A nanobody against an archaeal HTH HARE-type domain

A histidine stood out at this site, set beside a few leucines on an otherwise largely acidic surface. It belonged to the target, an HTH HARE-type domain-containing protein from Archaea. All structures and binding effects here were computed rather than measured, and they may be mistaken.

The target sequence was: MTTMPLRGSAFERIRDVVTEHGTGEPLTAREILCLLDESDAHEEFESTHEIATVLGRRAQAGDVTVIRSSPYRYEL

The starting nanobody was: QVQLQESGGGLVQAGGSLRLSCTTSGRTKGILSLSWFRQAPGEEREFVGAIVWILNRTYYADSVKGRFTISRDNAKNTFYLQMNSLKTEDTAVYYCAAGRALYYSTSEGYYDYWGQGTQVTVSS

Predicted complex (target, then binder):
């Protein structure tokens, strides 16, 4: 039995916030976490590791572009 | 509802310095950028500069670059416009404006939230 992908739901919330407040440029996991905190979505995400994990998996599926700078940047 | 209030305006001689403040209050969640504009009599309101603090970026109009600096206080409710080497053409009413994006605009029509303005007069 495949569990509902919690990461897909988490991804959609990240995408919604980034899209609403849009920069037009790629963001680090830290910047995304700060943005979620400023937009009242912080209760669902507690660490940069969580965000990087969600976005890294969607990048493997082709839904997110990763720019491999230091730190990584994500283009949603 | 977010409220913005500018302060620190006044009369200053050319070559002098002045620091303006913009205090934010009320429902500040979702405010992600702050810009300064100014308006001289008979002129359109013109962009001065902006800060997008999550990205650690500031932006300035060419006419003020190198002379003006925008910063944010540790309490995160006050923004400053430090104005150095002031010129008579800097005389204007200065406004702060708040935006809801990790971005800024040089167009005043982009912003929904504005302060009342503070007068800066630079005498020769």
């Amino acid at each position: 039995m495949t569990t509902m992908p919690l990461r897909g739901s988490a991804f959609e919330r990240i995408r919604d916030v980034v899209t609403e407040h849009g920069t037009g440029e790629p963001l680090t996991a830290r910047e995304i976490l700060c943005l979620l905190d400023e937009s009242d979505a912080h209760e669902e995400f507690e660490s940069t590791h969580e965000i990087a994990t969600v976005l890294g998996r969607r990048a493997q599926a082709g839904d997110v572009t990763v720019i491999r700078s230091s730190p990584y940047r994500y283009e949603l | 509802q977010v409220q913005l209030q500018e302060s620190g305006g006044g009369l200053v001689q050319a070559g002098g310095s002045l620091r303006l403040s913009c205090t934010t209050s009320g429902r500040t969640k979702g405010i992600l950028s702050l810009s300064w504009f100014r308006q001289a009599p008979g002129e359109e309101r013109e962009f001065v500069g902006a800060i997008v603090w999550i990205l650690n970026r500031t932006y300035y109009a060419d006419s003020v670059k190198g002379r003006f600096t925008i910063s944010r206080d540790n309490a995160k409710n006050t923004f400053y416009l430090q104005m150095n080497s002031l010129k008579t053409e800097d005389t204007a009413v200065y406004y702060c404006a708040a935006g809801r994006a990790l971005y800024y605009s040089t167009s005043e029509g982009y912003y929904d939230y504005w302060g009342q303005g503070t007068q800066v007069t630079v005498s020769s």

Numbering ran sequentially along each chain, without an antibody scheme. The binder's three variable loops, CDR1 to CDR3, met the target's helical residues His21, Glu31, Leu35 and Glu38 and the loops beside them. Each step mutated the working design, meaning the best variant so far, and only improvements were carried forward.

The first step put glutamate in place of Arg100, in CDR3. Taken alone, this variant was predicted to bind less tightly than the working design. Arg100 had hydrogen-bonded through its backbone to target His21, and the variant could not be placed reliably. Glutamate has the same backbone, so the likelier trouble was its negative charge near an acidic surface.

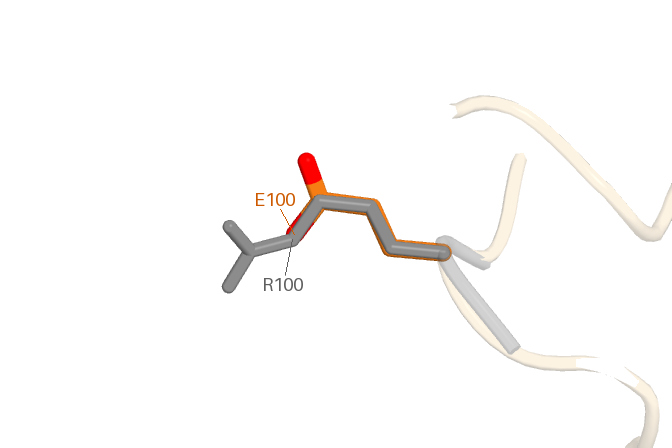
Glutamate (orange) in place of binder Arg100 (gray), with no target residue (blue in other views) near enough to draw. In every panel, a dashed line is a polar contact in that particular model; a bond that most other predictions lack is treated as absent in the text.

The thing to know about glycine in place of Ile54, in CDR2, was that it weakened the predicted interaction. Isoleucine had lain against Glu31, Cys34, Leu35 and Glu38, along one face of a target helix. No dependable complex emerged with glycine, which has no side chain and presumably left that face uncovered.

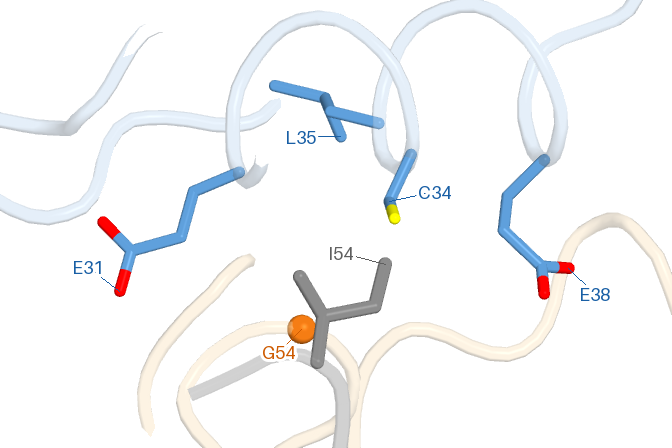
Glycine in place of Ile54, overlaid on the earlier pose, with target Glu31, Cys34, Leu35 and Glu38.

What arginine in place of Lys29 and serine in place of Arg57 together did to this binder was lower its computed affinity. In CDR1, Lys29 had formed a salt bridge with target Asp40 and a hydrogen bond to the backbone of target Asp37. In CDR2, Arg57 had paired with target Glu25. The variant's placement was uncertain. Serine cannot make a salt bridge, but either mutation could have contributed.

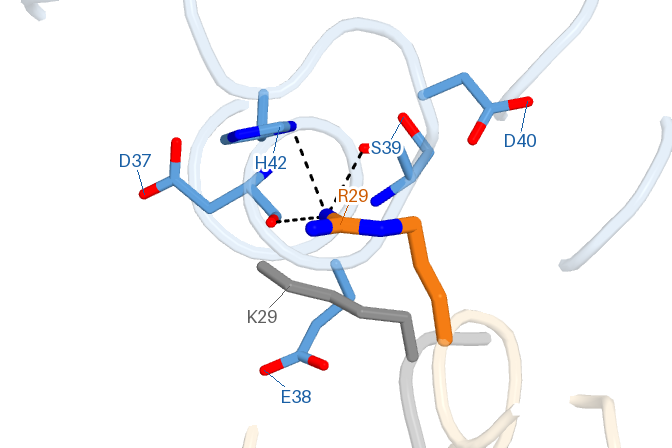
Arginine in place of Lys29, near target Asp37, Glu38, Ser39 and Asp40.

With histidine in place of Arg100, the modelled interface became weaker. The pose was too doubtful to show whether the backbone bond to target His21 survived. Histidine is mostly neutral, so, as with glutamate, the loss of positive charge may have mattered.

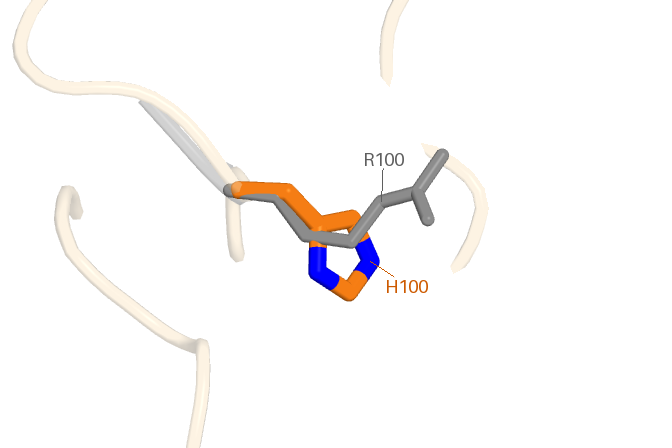
Histidine in place of Arg100, with no target residue in range.

With glutamate in place of Leu32, in CDR1, the binder's predicted hold on the target loosened. Leucine had nestled among target His21, Leu35 and Glu38, whereas the variant found no convincing fit. A carboxylate there would probably have had to shed water while sitting beside another negative charge.

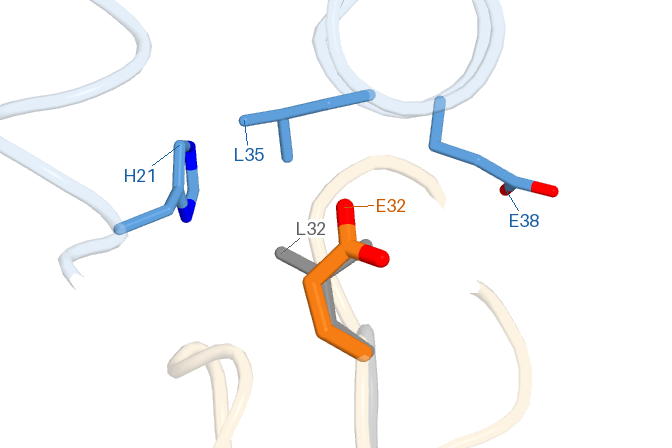
Glutamate in place of Leu32, overlaid on the earlier pose, with target His21, Leu35 and Glu38.

In the model, aspartate in place of Leu102, in CDR3, appeared to leave the nanobody worse at binding. Leucine had touched target Thr23, Leu27 and Leu35, while its backbone bonded to that of target His21. Aspartate's contacts were unresolved, but a short, charged side chain seemed a poor partner for leucines.

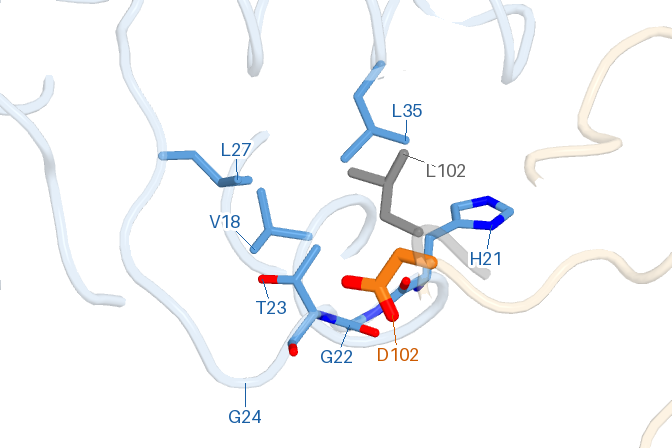
Aspartate in place of Leu102, overlaid on the earlier pose, with target His21, Thr23, Leu27 and Leu35.

The next step put asparagine in place of Arg100 and isoleucine in place of Ala101. Taken together, they were predicted to give tighter binding, and both entered the working design. Asn100 kept the backbone hydrogen bond to target His21. Alanine had only grazed target His21 and Gly22, whereas isoleucine packed against the histidine. That added packing was a plausible cause, although this step did not separate the mutations.

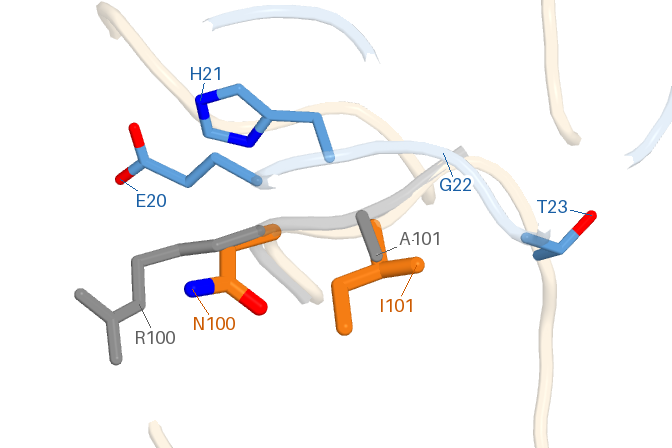
Asparagine in place of Arg100 and isoleucine in place of Ala101, with target Glu20, His21, Gly22 and Thr23.

The point about proline in place of Asn100 was that it greatly weakened the computed interaction. Asn100 had met target His21 through its backbone, and the variant gave no trustworthy pose. Proline removes the amide hydrogen and restricts the main chain, so it may have disrupted that bond or reshaped the loop.

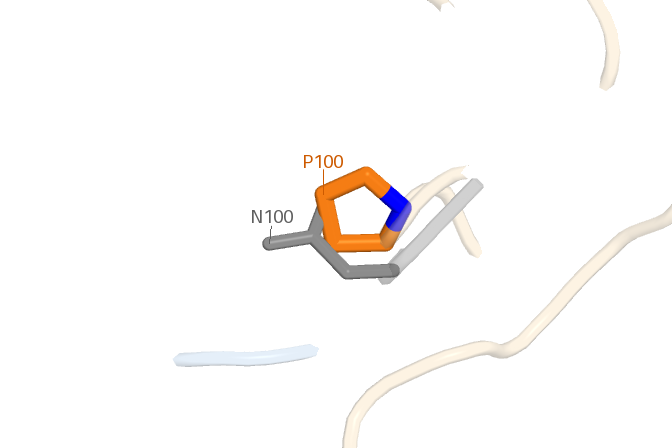
Proline in place of Asn100, overlaid on the earlier pose, with no target residue in range.

What isoleucine in place of Leu32 did was lower the predicted affinity sharply. Leucine's fit among target His21, Leu35 and Glu38 gave way to an uncertain arrangement. These side chains are isomers, which suggested a problem of shape: isoleucine branches closer to the backbone and may have filled the space poorly.

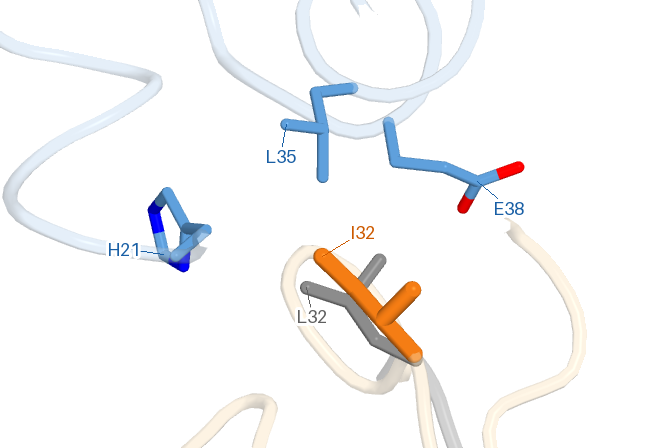
Isoleucine in place of Leu32, with target His21, Leu35 and Glu38.

With asparagine in place of Leu102, the modelled interface became far weaker. Leucine had covered target Leu27 and Leu35, and the variant lacked a well-defined position. Since asparagine is neutral, charge was probably not the whole explanation for the earlier aspartate result. Both mutations offered a polar group to a nonpolar patch.

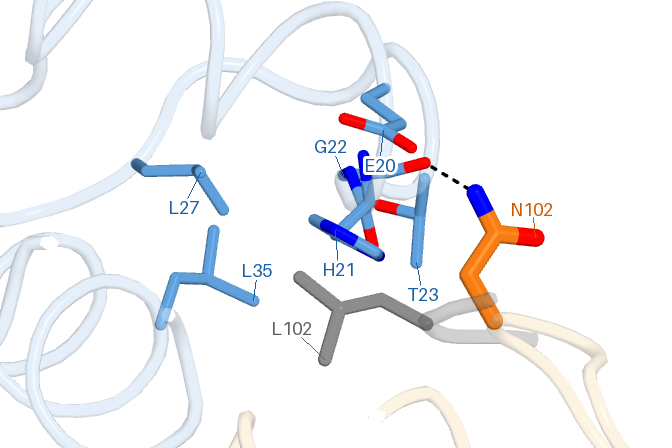
Asparagine in place of Leu102, with target His21, Thr23, Leu27 and Leu35.

With tyrosine in place of Gly30 and histidine in place of Leu55, the predicted hold loosened greatly. Gly30, in CDR1, had bonded backbone to backbone with target Glu38, and Leu55, in CDR2, had rested on target Glu31. The new contacts could not be established. Tyrosine may have obstructed the close approach that glycine allowed, or histidine may have packed badly, and the pair left that question open.

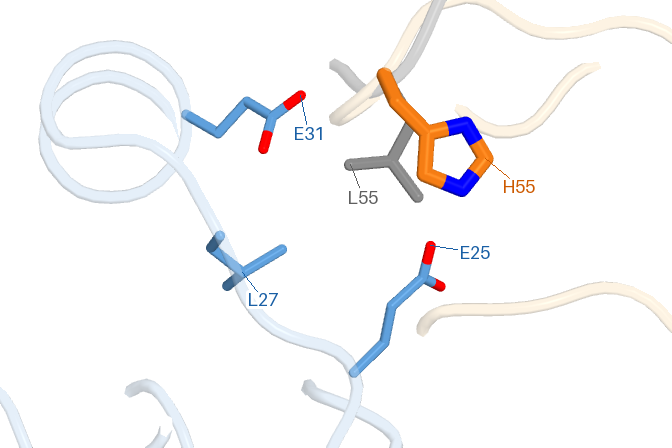
Histidine in place of Leu55, overlaid on the earlier pose, with target Glu25, Leu27 and Glu31.

In the model, phenylalanine in place of Leu32 appeared to leave the nanobody better at binding, and it joined the working design. The ring retained leucine's contacts with target His21, Leu35 and Glu38 and also reached Ser39. Elsewhere, binder Lys29 now packed against target Glu38, and binder Trp53 gained a hydrogen bond to it. The larger, flat side chain seemed to fill the space better and help its neighbours settle.

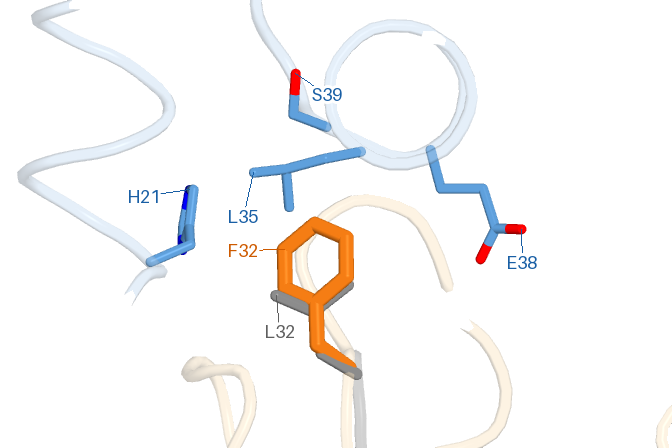
Phenylalanine in place of Leu32, with target His21, Leu35, Glu38 and Ser39.

Taken together, tyrosine in place of Phe32 and isoleucine in place of Leu102 were predicted to make binding far less tight. Both original residues had touched target Leu35, with Leu102 also covering target Leu27, and no credible pose remained. A buried hydroxyl or a shifted branch point could each have spoiled a close fit, but neither was tested alone.

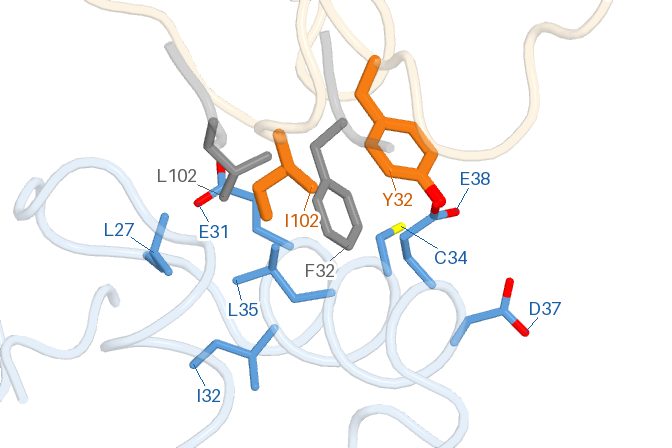
Tyrosine in place of Phe32 and isoleucine in place of Leu102, with target Leu27, Glu31, Leu35 and Glu38.

The thing to know about tyrosine in place of Ile54, made with leucine in place of Tyr103, was that the pair greatly weakened the modelled interaction. Ile54 had lain along the target helix around Cys34, and Tyr103, in CDR3, had leaned on target Thr23. Crowding at the helix and lost aromatic packing were both possible, and the variant's unreliable structure could not distinguish them.

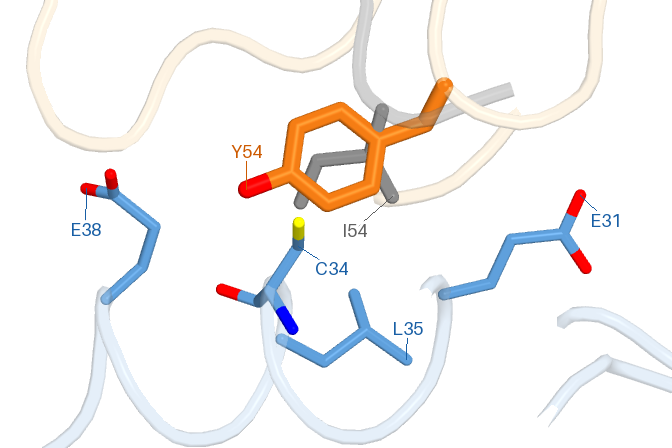
Tyrosine in place of Ile54, with target Glu31, Cys34, Leu35 and Glu38.

What arginine in place of Asn100 did was raise the predicted affinity, so the starting residue returned to the working design. It kept the backbone bond to target His21 and added a salt bridge to target Glu20, which the starting complex had lacked. This agreed with a preference for positive charge here. It also suggested that Ile101 had driven the earlier paired gain, although Phe32 had since changed the background.

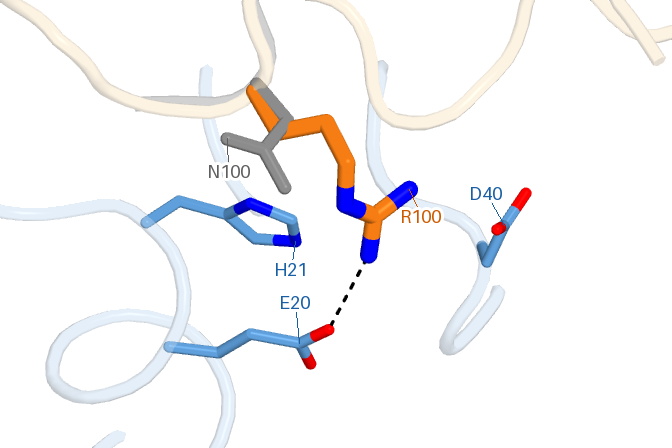
Arginine in place of Asn100, with target Glu20, His21 and Asp40.

With tryptophan in place of Phe32, the computed interface became much weaker. Phenylalanine had fitted among target His21, Leu35, Glu38 and Ser39, while the variant could not be seated with any certainty. The double ring was probably more than this space could hold.

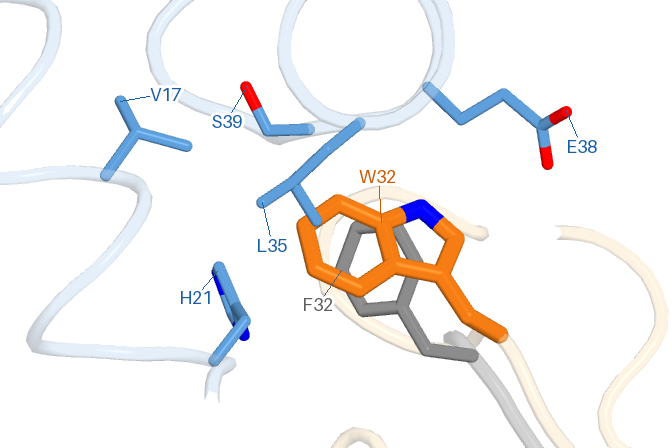
Tryptophan in place of Phe32, overlaid on the earlier pose, with target Val17, His21, Leu35, Glu38 and Ser39.

With tyrosine in place of Trp53, in CDR2, the predicted hold loosened severely. Tryptophan had hydrogen-bonded to target Glu38, and tyrosine's contacts were left in doubt. Tyrosine can also donate a hydrogen bond, but its hydroxyl sits differently from the indole nitrogen, so geometry may have been the obstacle.

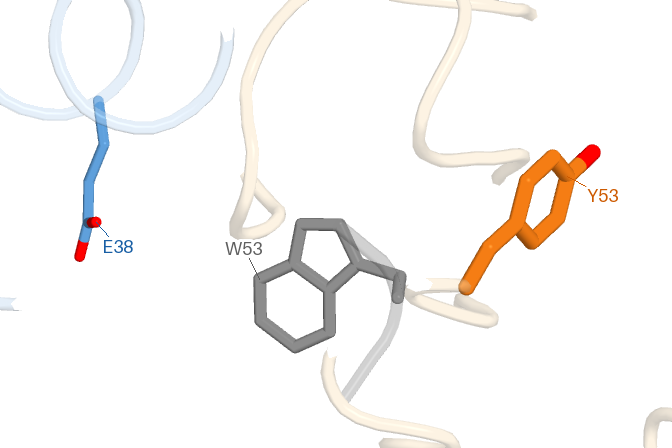
Tyrosine in place of Trp53, with target Glu38.

The best design overall therefore differed from the start by phenylalanine in place of Leu32 and isoleucine in place of Ala101. It was predicted to bind far better than the start, with moderate confidence in the modelled interface.

Its sequence was: QVQLQESGGGLVQAGGSLRLSCTTSGRTKGIFSLSWFRQAPGEEREFVGAIVWILNRTYYADSVKGRFTISRDNAKNTFYLQMNSLKTEDTAVYYCAAGRILYYSTSEGYYDYWGQGTQVTVSS

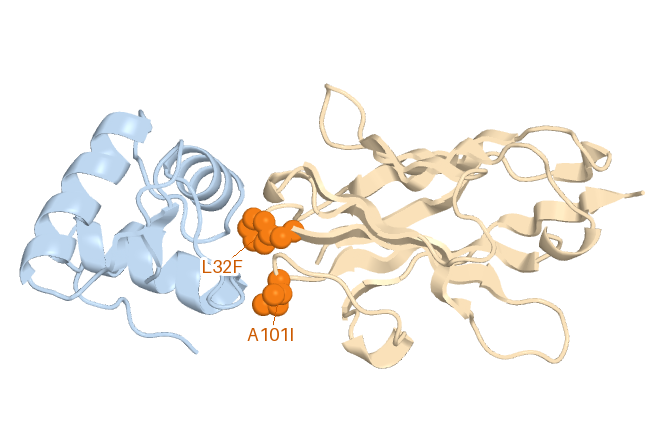
The whole final complex, with the target pale blue, the binder pale orange, and binder Phe32 and Ile101 as orange spheres.

What the predictions favored against this target was a closely fitted nonpolar centre. Binder position 32 did best with phenylalanine against target His21 and Leu35. Position 54 suited isoleucine along the target helix, and position 102 suited leucine over target Leu27 and Leu35. Isoleucine at 101 appeared to add useful packing on target His21. Binder Leu55 and Tyr103 extended the packed surface, though neither was mutated alone.

Around that centre, the predictions favored positive charges and hydrogen-bond donors facing the target's acids. In the best design, binder Arg100, Arg57 and the framework residue Arg72 paired with target Glu20, Glu25 and Glu38, respectively. Binder Trp53 also bonded to target Glu38, and binder Lys29 to the backbone of target Asp37. The binder's own backbone supplied further hydrogen bonds at positions 30, 100 and 102.

The changes to avoid, by these predictions, were acidic or polar groups in the nonpolar centre, glycine at 54, tyrosine at 53, and loss of the positive charge at 100, especially to proline. Hydrophobicity alone was not enough either: at position 32, both isoleucine and tryptophan were predicted to cost a great deal, so the side chain apparently had to match the site in shape and size as well.